Target, a bacterial 4-hydroxy-4-methyl-2-oxoglutarate aldolase: MEITEKIIDYLVRNRVSTTEVADALGKTGVLNDVMPVNRGHYEAGKIKWIYAYEESNWPVHEQIQTMEEDCVVFVETFGCQDRAVFGELVSKYILLYHQSRAIITDGKMRDAAGLIKENWPIWCSGFTPVGCFNREPENEFDEKIKKEHFEKYDGAIAVCDDCGVVIIPKEQITEEFLEKLYHIEDQEDIWFDRLDHYKESTFDIVCKKKYLNDEIYMSRRKLD

Starting design, a 64-residue minibinder: SRRRAYKRFQLAALRFLNLRRMYERGPDFFERGGPFAERFLAKLRRSRADFEKELRAYLEALRR

The predicted pose of the binder on its target:
Amino acid sequence: MEITEKIIDYLVRNRVSTTEVADALGKTGVLNDVMPVNRGHYEAGKIKWIYAYEESNWPVHEQIQTMEEDCVVFVETFGCQDRAVFGELVSKYILLYHQSRAIITDGKMRDAAGLIKENWPIWCSGFTPVGCFNREPENEFDEKIKKEHFEKYDGAIAVCDDCGVVIIPKEQITEEFLEKLYHIEDQEDIWFDRLDHYKESTFDIVCKKKYLNDEIYMSRRKLD
Amino acid sequence: SRRRAYKRFQLAALRFLNLRRMYERGPDFFERGGPFAERFLAKLRRSRADFEKELRAYLEALRR
């Protein structure tokens, strides 16, 4: 199994939160100003990067015709002002008929009532009723920007939950990073066990890490 | 651990319910059959099996 799929399987199987992933990255990786349309979802997957430019979503319609299942579709906007990239029709096409795991965008969405009613797994920067034009752009998209952003995002990993979106950069898609995820999950298990069953203060657990020298913890660890 | 078993069960349940909701919202496509419908129904059946598996694992973790 490829390392990308190993990391995604671990994230999904264990519901590793955006908060935990960001910690494993060194307290970084957030896609700023992007929040869930519908709370309660958890999705993680390989990014399919898609762009919109010149206030048009024509490029989006073009790019979504061929997609792998189980991707997280990342629509990045360039010069789309505050226009919504799309609404319910395109969201259904992506999420239902292409079986994408989620849609994330730095742009706005429209048809908010429908998107909420259907409980679609979408993360965006907000809502507006005013959409992008669906006409073909007059100019070619800047090839330098397209190449740079494609290389940055396409094939990276997105993790999405109620805190927003965290992106694992391609250079961090490694066995070493997977080990960091194991560590953060093990630490979370210990921390909550100490809080819930031993009523220790968070200062003693997180800051002082007193459990590292505690006979109870040492005994449990050896059995594993 | 109980915590991990719960998280795995919770996510398996969410995934199954989400796929089932999708099925209920597009019945015409699935009733007509075809390669897409077959792949989707296989995914739905697998998600149900995964949910049942993770539920059993969680119940087992509670007994420890």

At one end of the target site lies an acidic patch formed by Glu20, Glu185, Asp186, Glu188 and Asp189, which faces the basic beginning of binder helix 1. That helix runs past target Arg13, Asn14, Arg15 and Tyr42 toward a more hydrophobic surface around Leu96, Tyr97 and Trp120. Binder helix 2 meets target Tyr97, while helix 3 also reaches Gln99, Glu69 and Asp70.

All structures and changes in binding described here come from computation, not measurement. Each design is compared with the template, meaning the best design up to that point.

## Design 1: L11Y

Variant L11Y is predicted to be strongly affinity-enhancing. Leu11, on binder helix 1, rests against target Val12, Arg15 and Tyr42. Tyrosine keeps those contacts and adds a hydrogen bond to target Arg101. The likely advantage is that its ring does the leucine's nonpolar work while its hydroxyl reaches a polar partner. This design becomes the template.

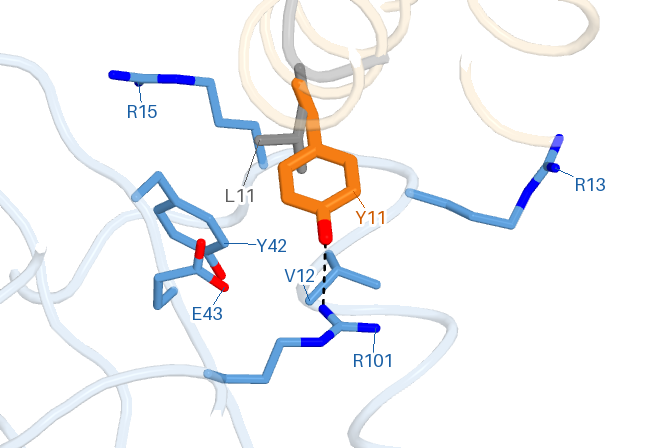
L11Y near target Val12, Arg15, Tyr42 and Arg101, with the old side chain gray, the new one orange and target residues blue. Dashes in these pictures mark polar contacts in a single prediction; only those that persist from model to model count as bonds in the text.

## Design 2: R8I/F40W

Introduced together, R8I/F40W are a major setback for predicted binding. In the template, binder Arg8 hydrogen-bonds to target Asn14, and Phe40 on helix 3 lies against target Gln99. The variant cannot be placed reliably on the target, so there are no new contacts to interpret and neither substitution can be blamed alone. Both are dropped.

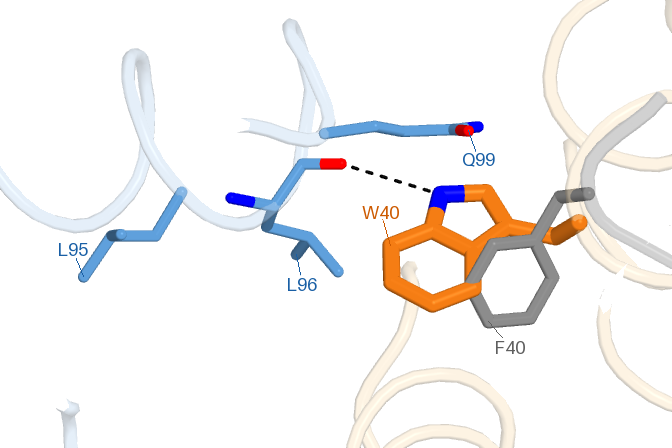
F40W beside target Leu95, Leu96 and Gln99.

## Design 3: L14Q

Following L14Q, modelled binding is essentially unaltered. Leu14 on helix 1 only grazes target Arg15, Gly40 and Tyr42. Glutamine settles against target His41 and Tyr42 and hydrogen-bonds to the Tyr42 backbone. The new bond may only repay the cost of removing water from the amide. The template keeps leucine.

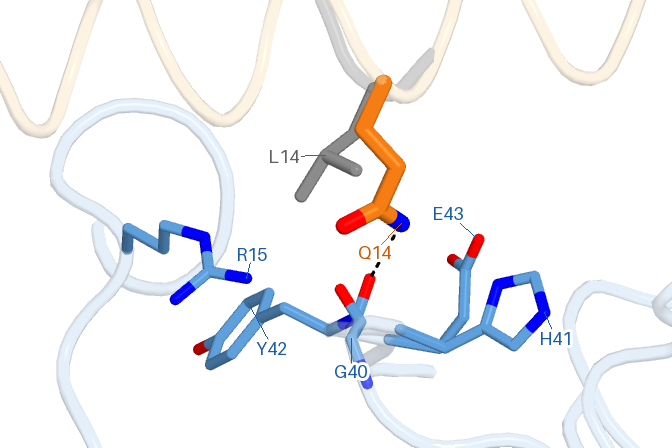
L14Q alongside target Gly40, His41 and Tyr42.

## Design 4: E54F

Variant E54F is expected to be affinity-preserving. Whether glutamate or phenylalanine, this helix 3 residue merely brushes target Arg13. It seems too peripheral for the exchange of a charge for a ring to matter, and the substitution is not kept.

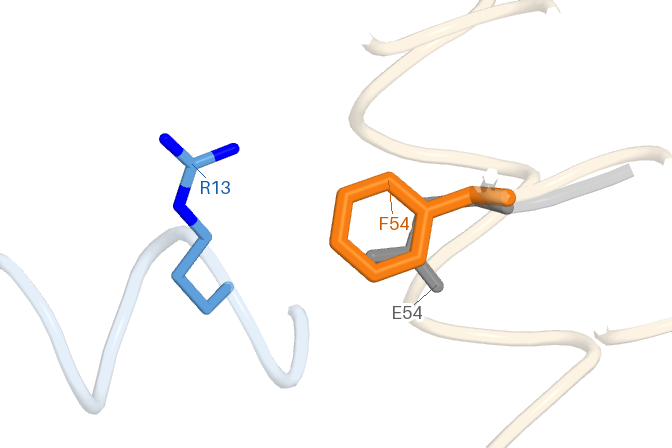
E54F near target Arg13.

## Design 5: R8T

In this binder, R8T is a large setback for computed binding. Arg8 on helix 1 leans on target Asn14 and hydrogen-bonds to it, despite the nearby positive charge of target Arg13. Threonine bonds to the Arg13 backbone instead, and binder Arg4 loses its salt bridge to target Glu185. Losing the Asn14 interaction probably unsettles this stretch of the interface. Arg8 stays.

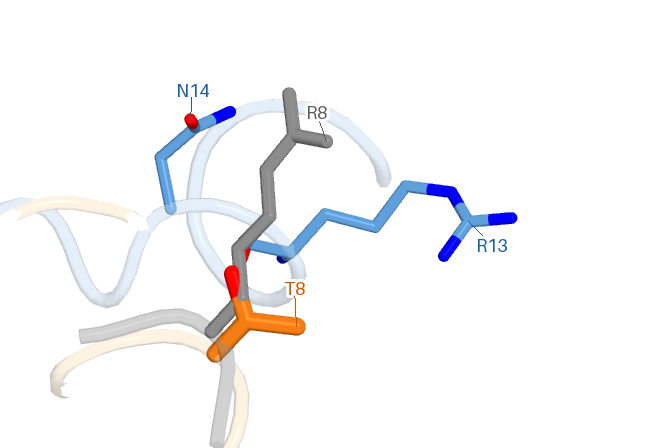
R8T beside target Arg13 and Asn14.

## Design 6: K7D

Following K7D, predicted binding is reduced. Lys7 on helix 1 extends along target Asn14 and Arg15 and forms salt bridges with Glu20 and Glu185. Aspartate gives up these contacts and places a negative charge near Glu185, presumably turning attraction into repulsion. The template is unchanged.

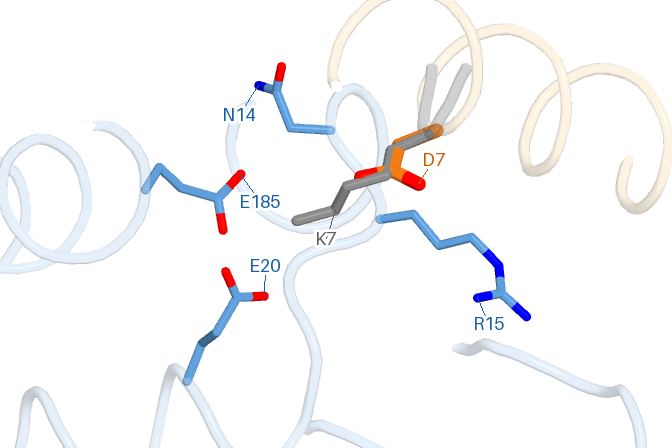
K7D among target Asn14, Arg15, Glu20 and Glu185.

## Design 7: N18Y/G26N

Variant N18Y/G26N is computed to be affinity-enhancing. Asn18 on helix 1 hardly reaches target His41 and Glu43, whereas tyrosine lies against target Pro121. In the following binder loop, Gly26 has no lasting contact, but asparagine touches target Leu96 and hydrogen-bonds to Lys92. Both positions gain partners, so either or both could be responsible. The pair joins L11Y in the template.

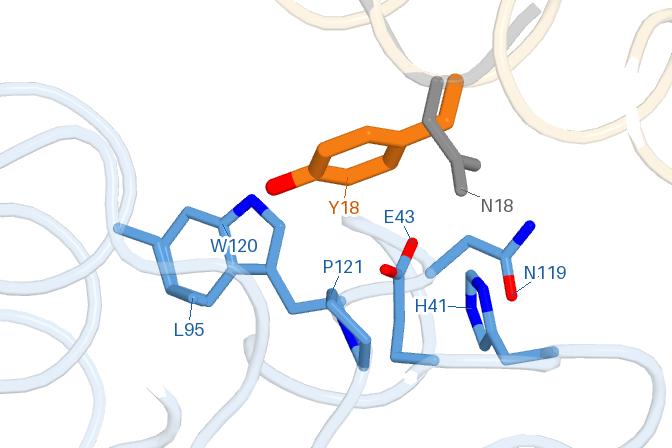
N18Y with target His41, Glu43, Trp120 and Pro121.

## Design 8: F30W

Introduced into the new template, F30W is a setback for modelled binding. Phe30 on helix 2 contacts target Leu96, and so does tryptophan. Nearby, however, binder Asn26 loses its bond to target Lys92, Met22 its contact with target Trp120, and Phe36 its backbone bond to target Gln99. The larger ring may nudge its neighbors out of place. Phe30 is retained.

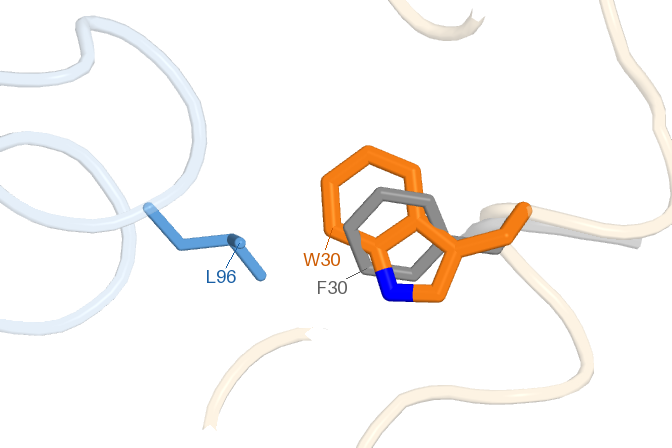
F30W next to target Leu96.

## Design 9: M22Y

After M22Y, predicted binding is sharply reduced. Met22, late in helix 1, nestles among target Leu95, Leu96 and Trp120. Tyrosine keeps these partners and even hydrogen-bonds to Trp120, although binder Phe30 loses touch with Leu96. The contacts do not readily explain so large a loss. Perhaps a rigid ring fits less well than flexible methionine, which the template keeps.

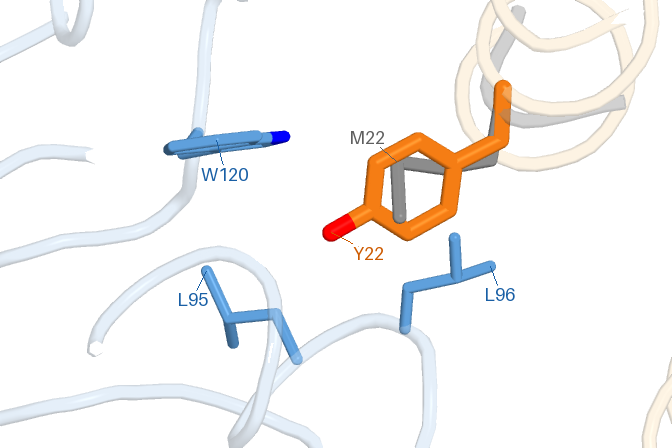
M22Y among target Leu95, Leu96 and Trp120.

## Design 10: Y18V/F29V

Variant Y18V/F29V is modelled as affinity-preserving. At binder position 18, valine gives up target Pro121 and only skims His41. At position 29 on helix 2, it keeps target Tyr97 but loses Leu96. New contacts from binder Leu14 and Phe36 may compensate. Neither ring appears indispensable, but the template stays as it is.

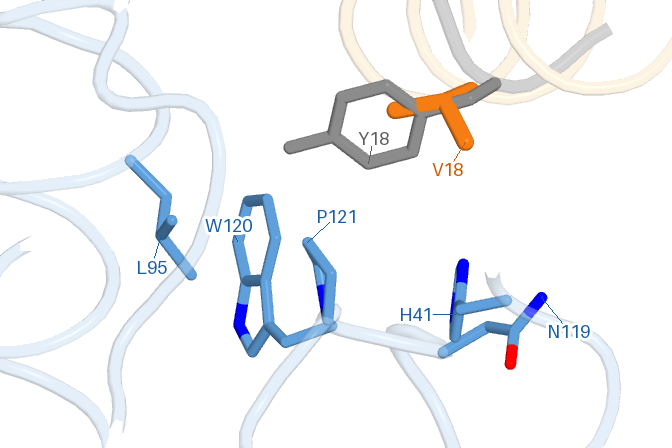
Y18V near target His41, Trp120 and Pro121.

## Design 11: R8Y/Y11W

Together, R8Y/Y11W are a severe setback for expected binding. Binder Tyr8 lies against target Arg13 and lacks arginine's bond to Asn14. Binder Trp11 touches target Val12, Arg13 and Arg15 but loses the Tyr42 contact and the bond to Arg101. Each position sheds a polar interaction, and their shares of the loss cannot be separated. Neither substitution is carried forward.

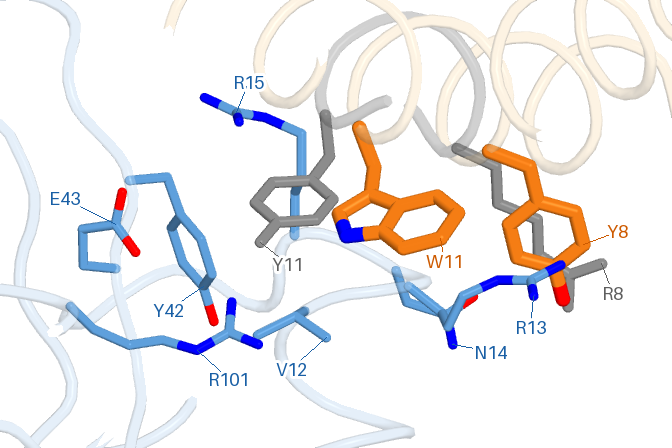
R8Y/Y11W with target Arg13, Asn14, Tyr42 and Arg101.

## Design 12: L14T

Following L14T, computed binding is about the same. Binder Leu14 makes only glancing contact with target Arg15 and Gly40, and threonine only with Gly40. As with L14Q, this suggests that the position contributes little. Leucine remains.

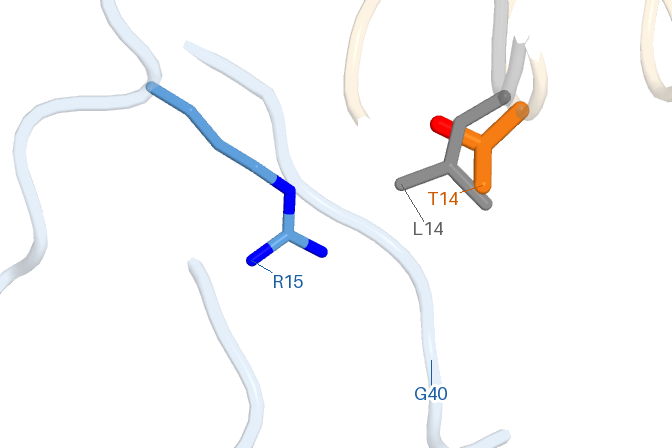
L14T beside target Arg15 and Gly40.

## Design 13: F36Q

Variant F36Q is predicted to be affinity-enhancing. In the template, Phe36 on helix 3 holds target Gln99 through a backbone hydrogen bond, while its ring has no steady partner. Glutamine preserves that bond and adds one to the backbone of target Tyr97, although binder Met22 loses contact with target Trp120. An amide probably suits this polar edge better than an idle ring. F36Q enters the template.

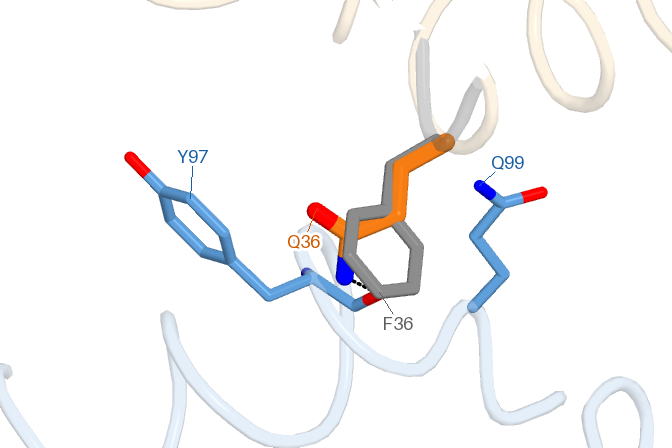
F36Q beside target Tyr97 and Gln99.

## Design 14: K7R

Introduced into this template, K7R is a neutral change for modelled binding. Arginine keeps lysine's salt bridges to target Glu20 and Glu185, and trades close contact with Asn14 and Arg15 for a bond to the target Arg15 backbone. Read alongside K7D, this suggests that a long, positively charged side chain is what counts. Lys7 stays.

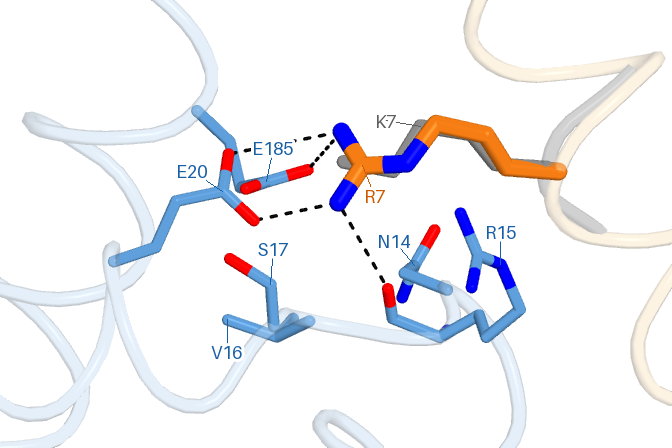
K7R among target Asn14, Arg15, Glu20 and Glu185.

## Design 15: K7L/F40Q

Following K7L/F40Q, predicted binding is greatly reduced. Binder Leu7 makes no stable target contact, forfeiting lysine's salt bridges. Binder Phe40 rests against target Leu96 and Gln99, whereas glutamine keeps Gln99 and bonds to the Leu96 backbone. The lost charge is a plausible cause, given K7D, but F40Q may also contribute. Both are set aside.

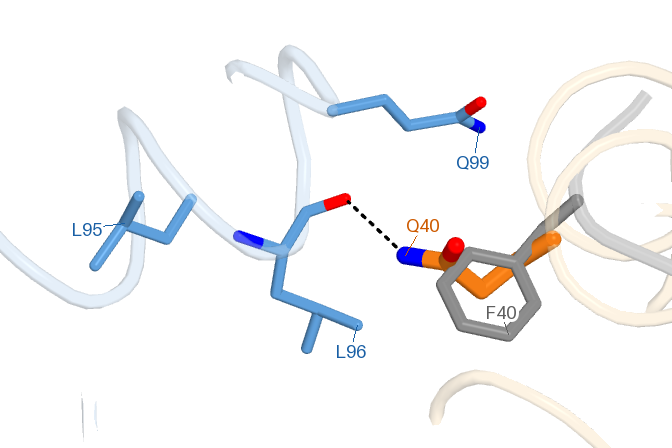
F40Q near target Leu95, Leu96 and Gln99.

## Design 16: R4W/N26Q

Variant R4W/N26Q is computed to be affinity-lowering. Arg4 on helix 1 forms salt bridges with target Glu185, Asp186 and Asp189. Tryptophan touches Glu185 and hydrogen-bonds to Asp189 but cannot match their charge. Binder Gln26 keeps asparagine's contact with target Leu96 and makes a bond to Lys92 that the current template lacks. The chemistry points toward R4W, though it is not tested alone. The template is unchanged.

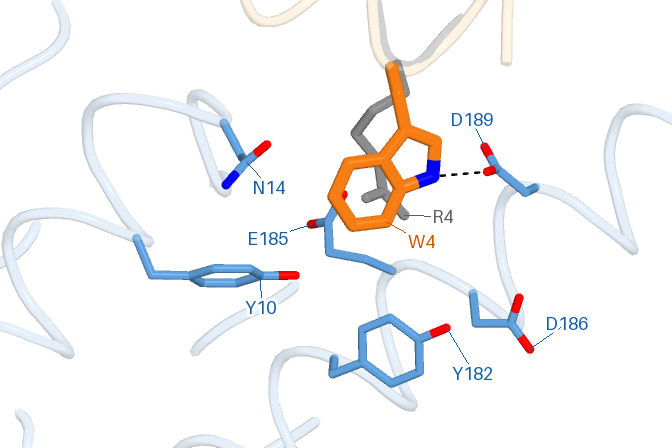
R4W facing target Asn14, Glu185, Asp186 and Asp189.

## Design 17: F30D

In this binder, F30D is a setback for predicted binding. Aspartate loses phenylalanine's contact with target Leu96 and finds no replacement. Binder Phe40 also parts from Leu96, and binder Gln36 and Lys43 lose their bonds to target Gln99. A short, charged side chain is probably a poor match for this nonpolar surface, and Phe30 stays.

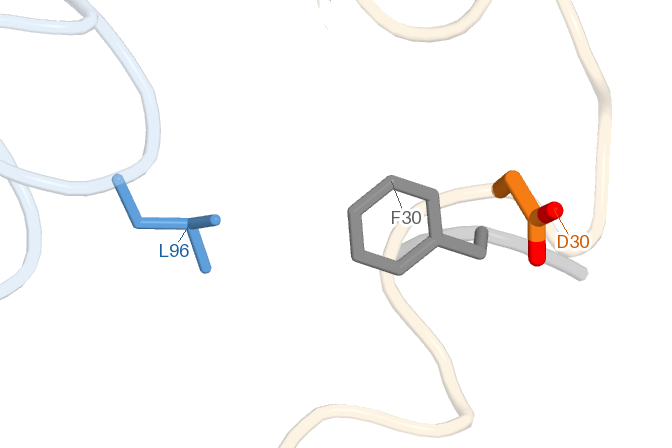
F30D next to target Leu96.

## The best design and what the target favors

The best design carries L11Y/N18Y/G26N/F36Q and is predicted to bind far better than the start.

Final sequence: SRRRAYKRFQYAALRFLYLRRMYERNPDFFERGGPQAERFLAKLRRSRADFEKELRAYLEALRR

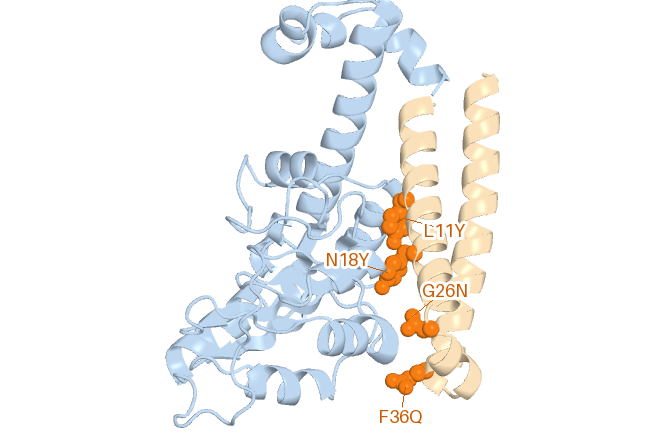
The final complex, with the target pale blue, the binder pale orange and the L11Y/N18Y/G26N/F36Q side chains as orange spheres.

Opposite the target's acidic patch, the predictions favor long, basic side chains: lysine or arginine at binder position 7 and, less certainly, arginine at 4. They also favor Arg8 against target Asn14, and a tyrosine at 11 that combines nonpolar contact with a hydrogen bond to target Arg101.

Around target Leu95 and Leu96, the preference is for hydrophobic side chains of a particular size, methionine at binder position 22 and phenylalanine at 30. At the rim, binder Gln36 is favored, apparently for reaching the target backbone. Binder Tyr18 and Asn26 help as a pair, although the ring at 18 seems replaceable, and positions 14 and 54 tolerate the substitutions tried.

The predictions argue against removing or reversing the positive charges at binder positions 4, 7 and 8, adding aromatic bulk at 22 or 30, and placing an acid beside target Leu96.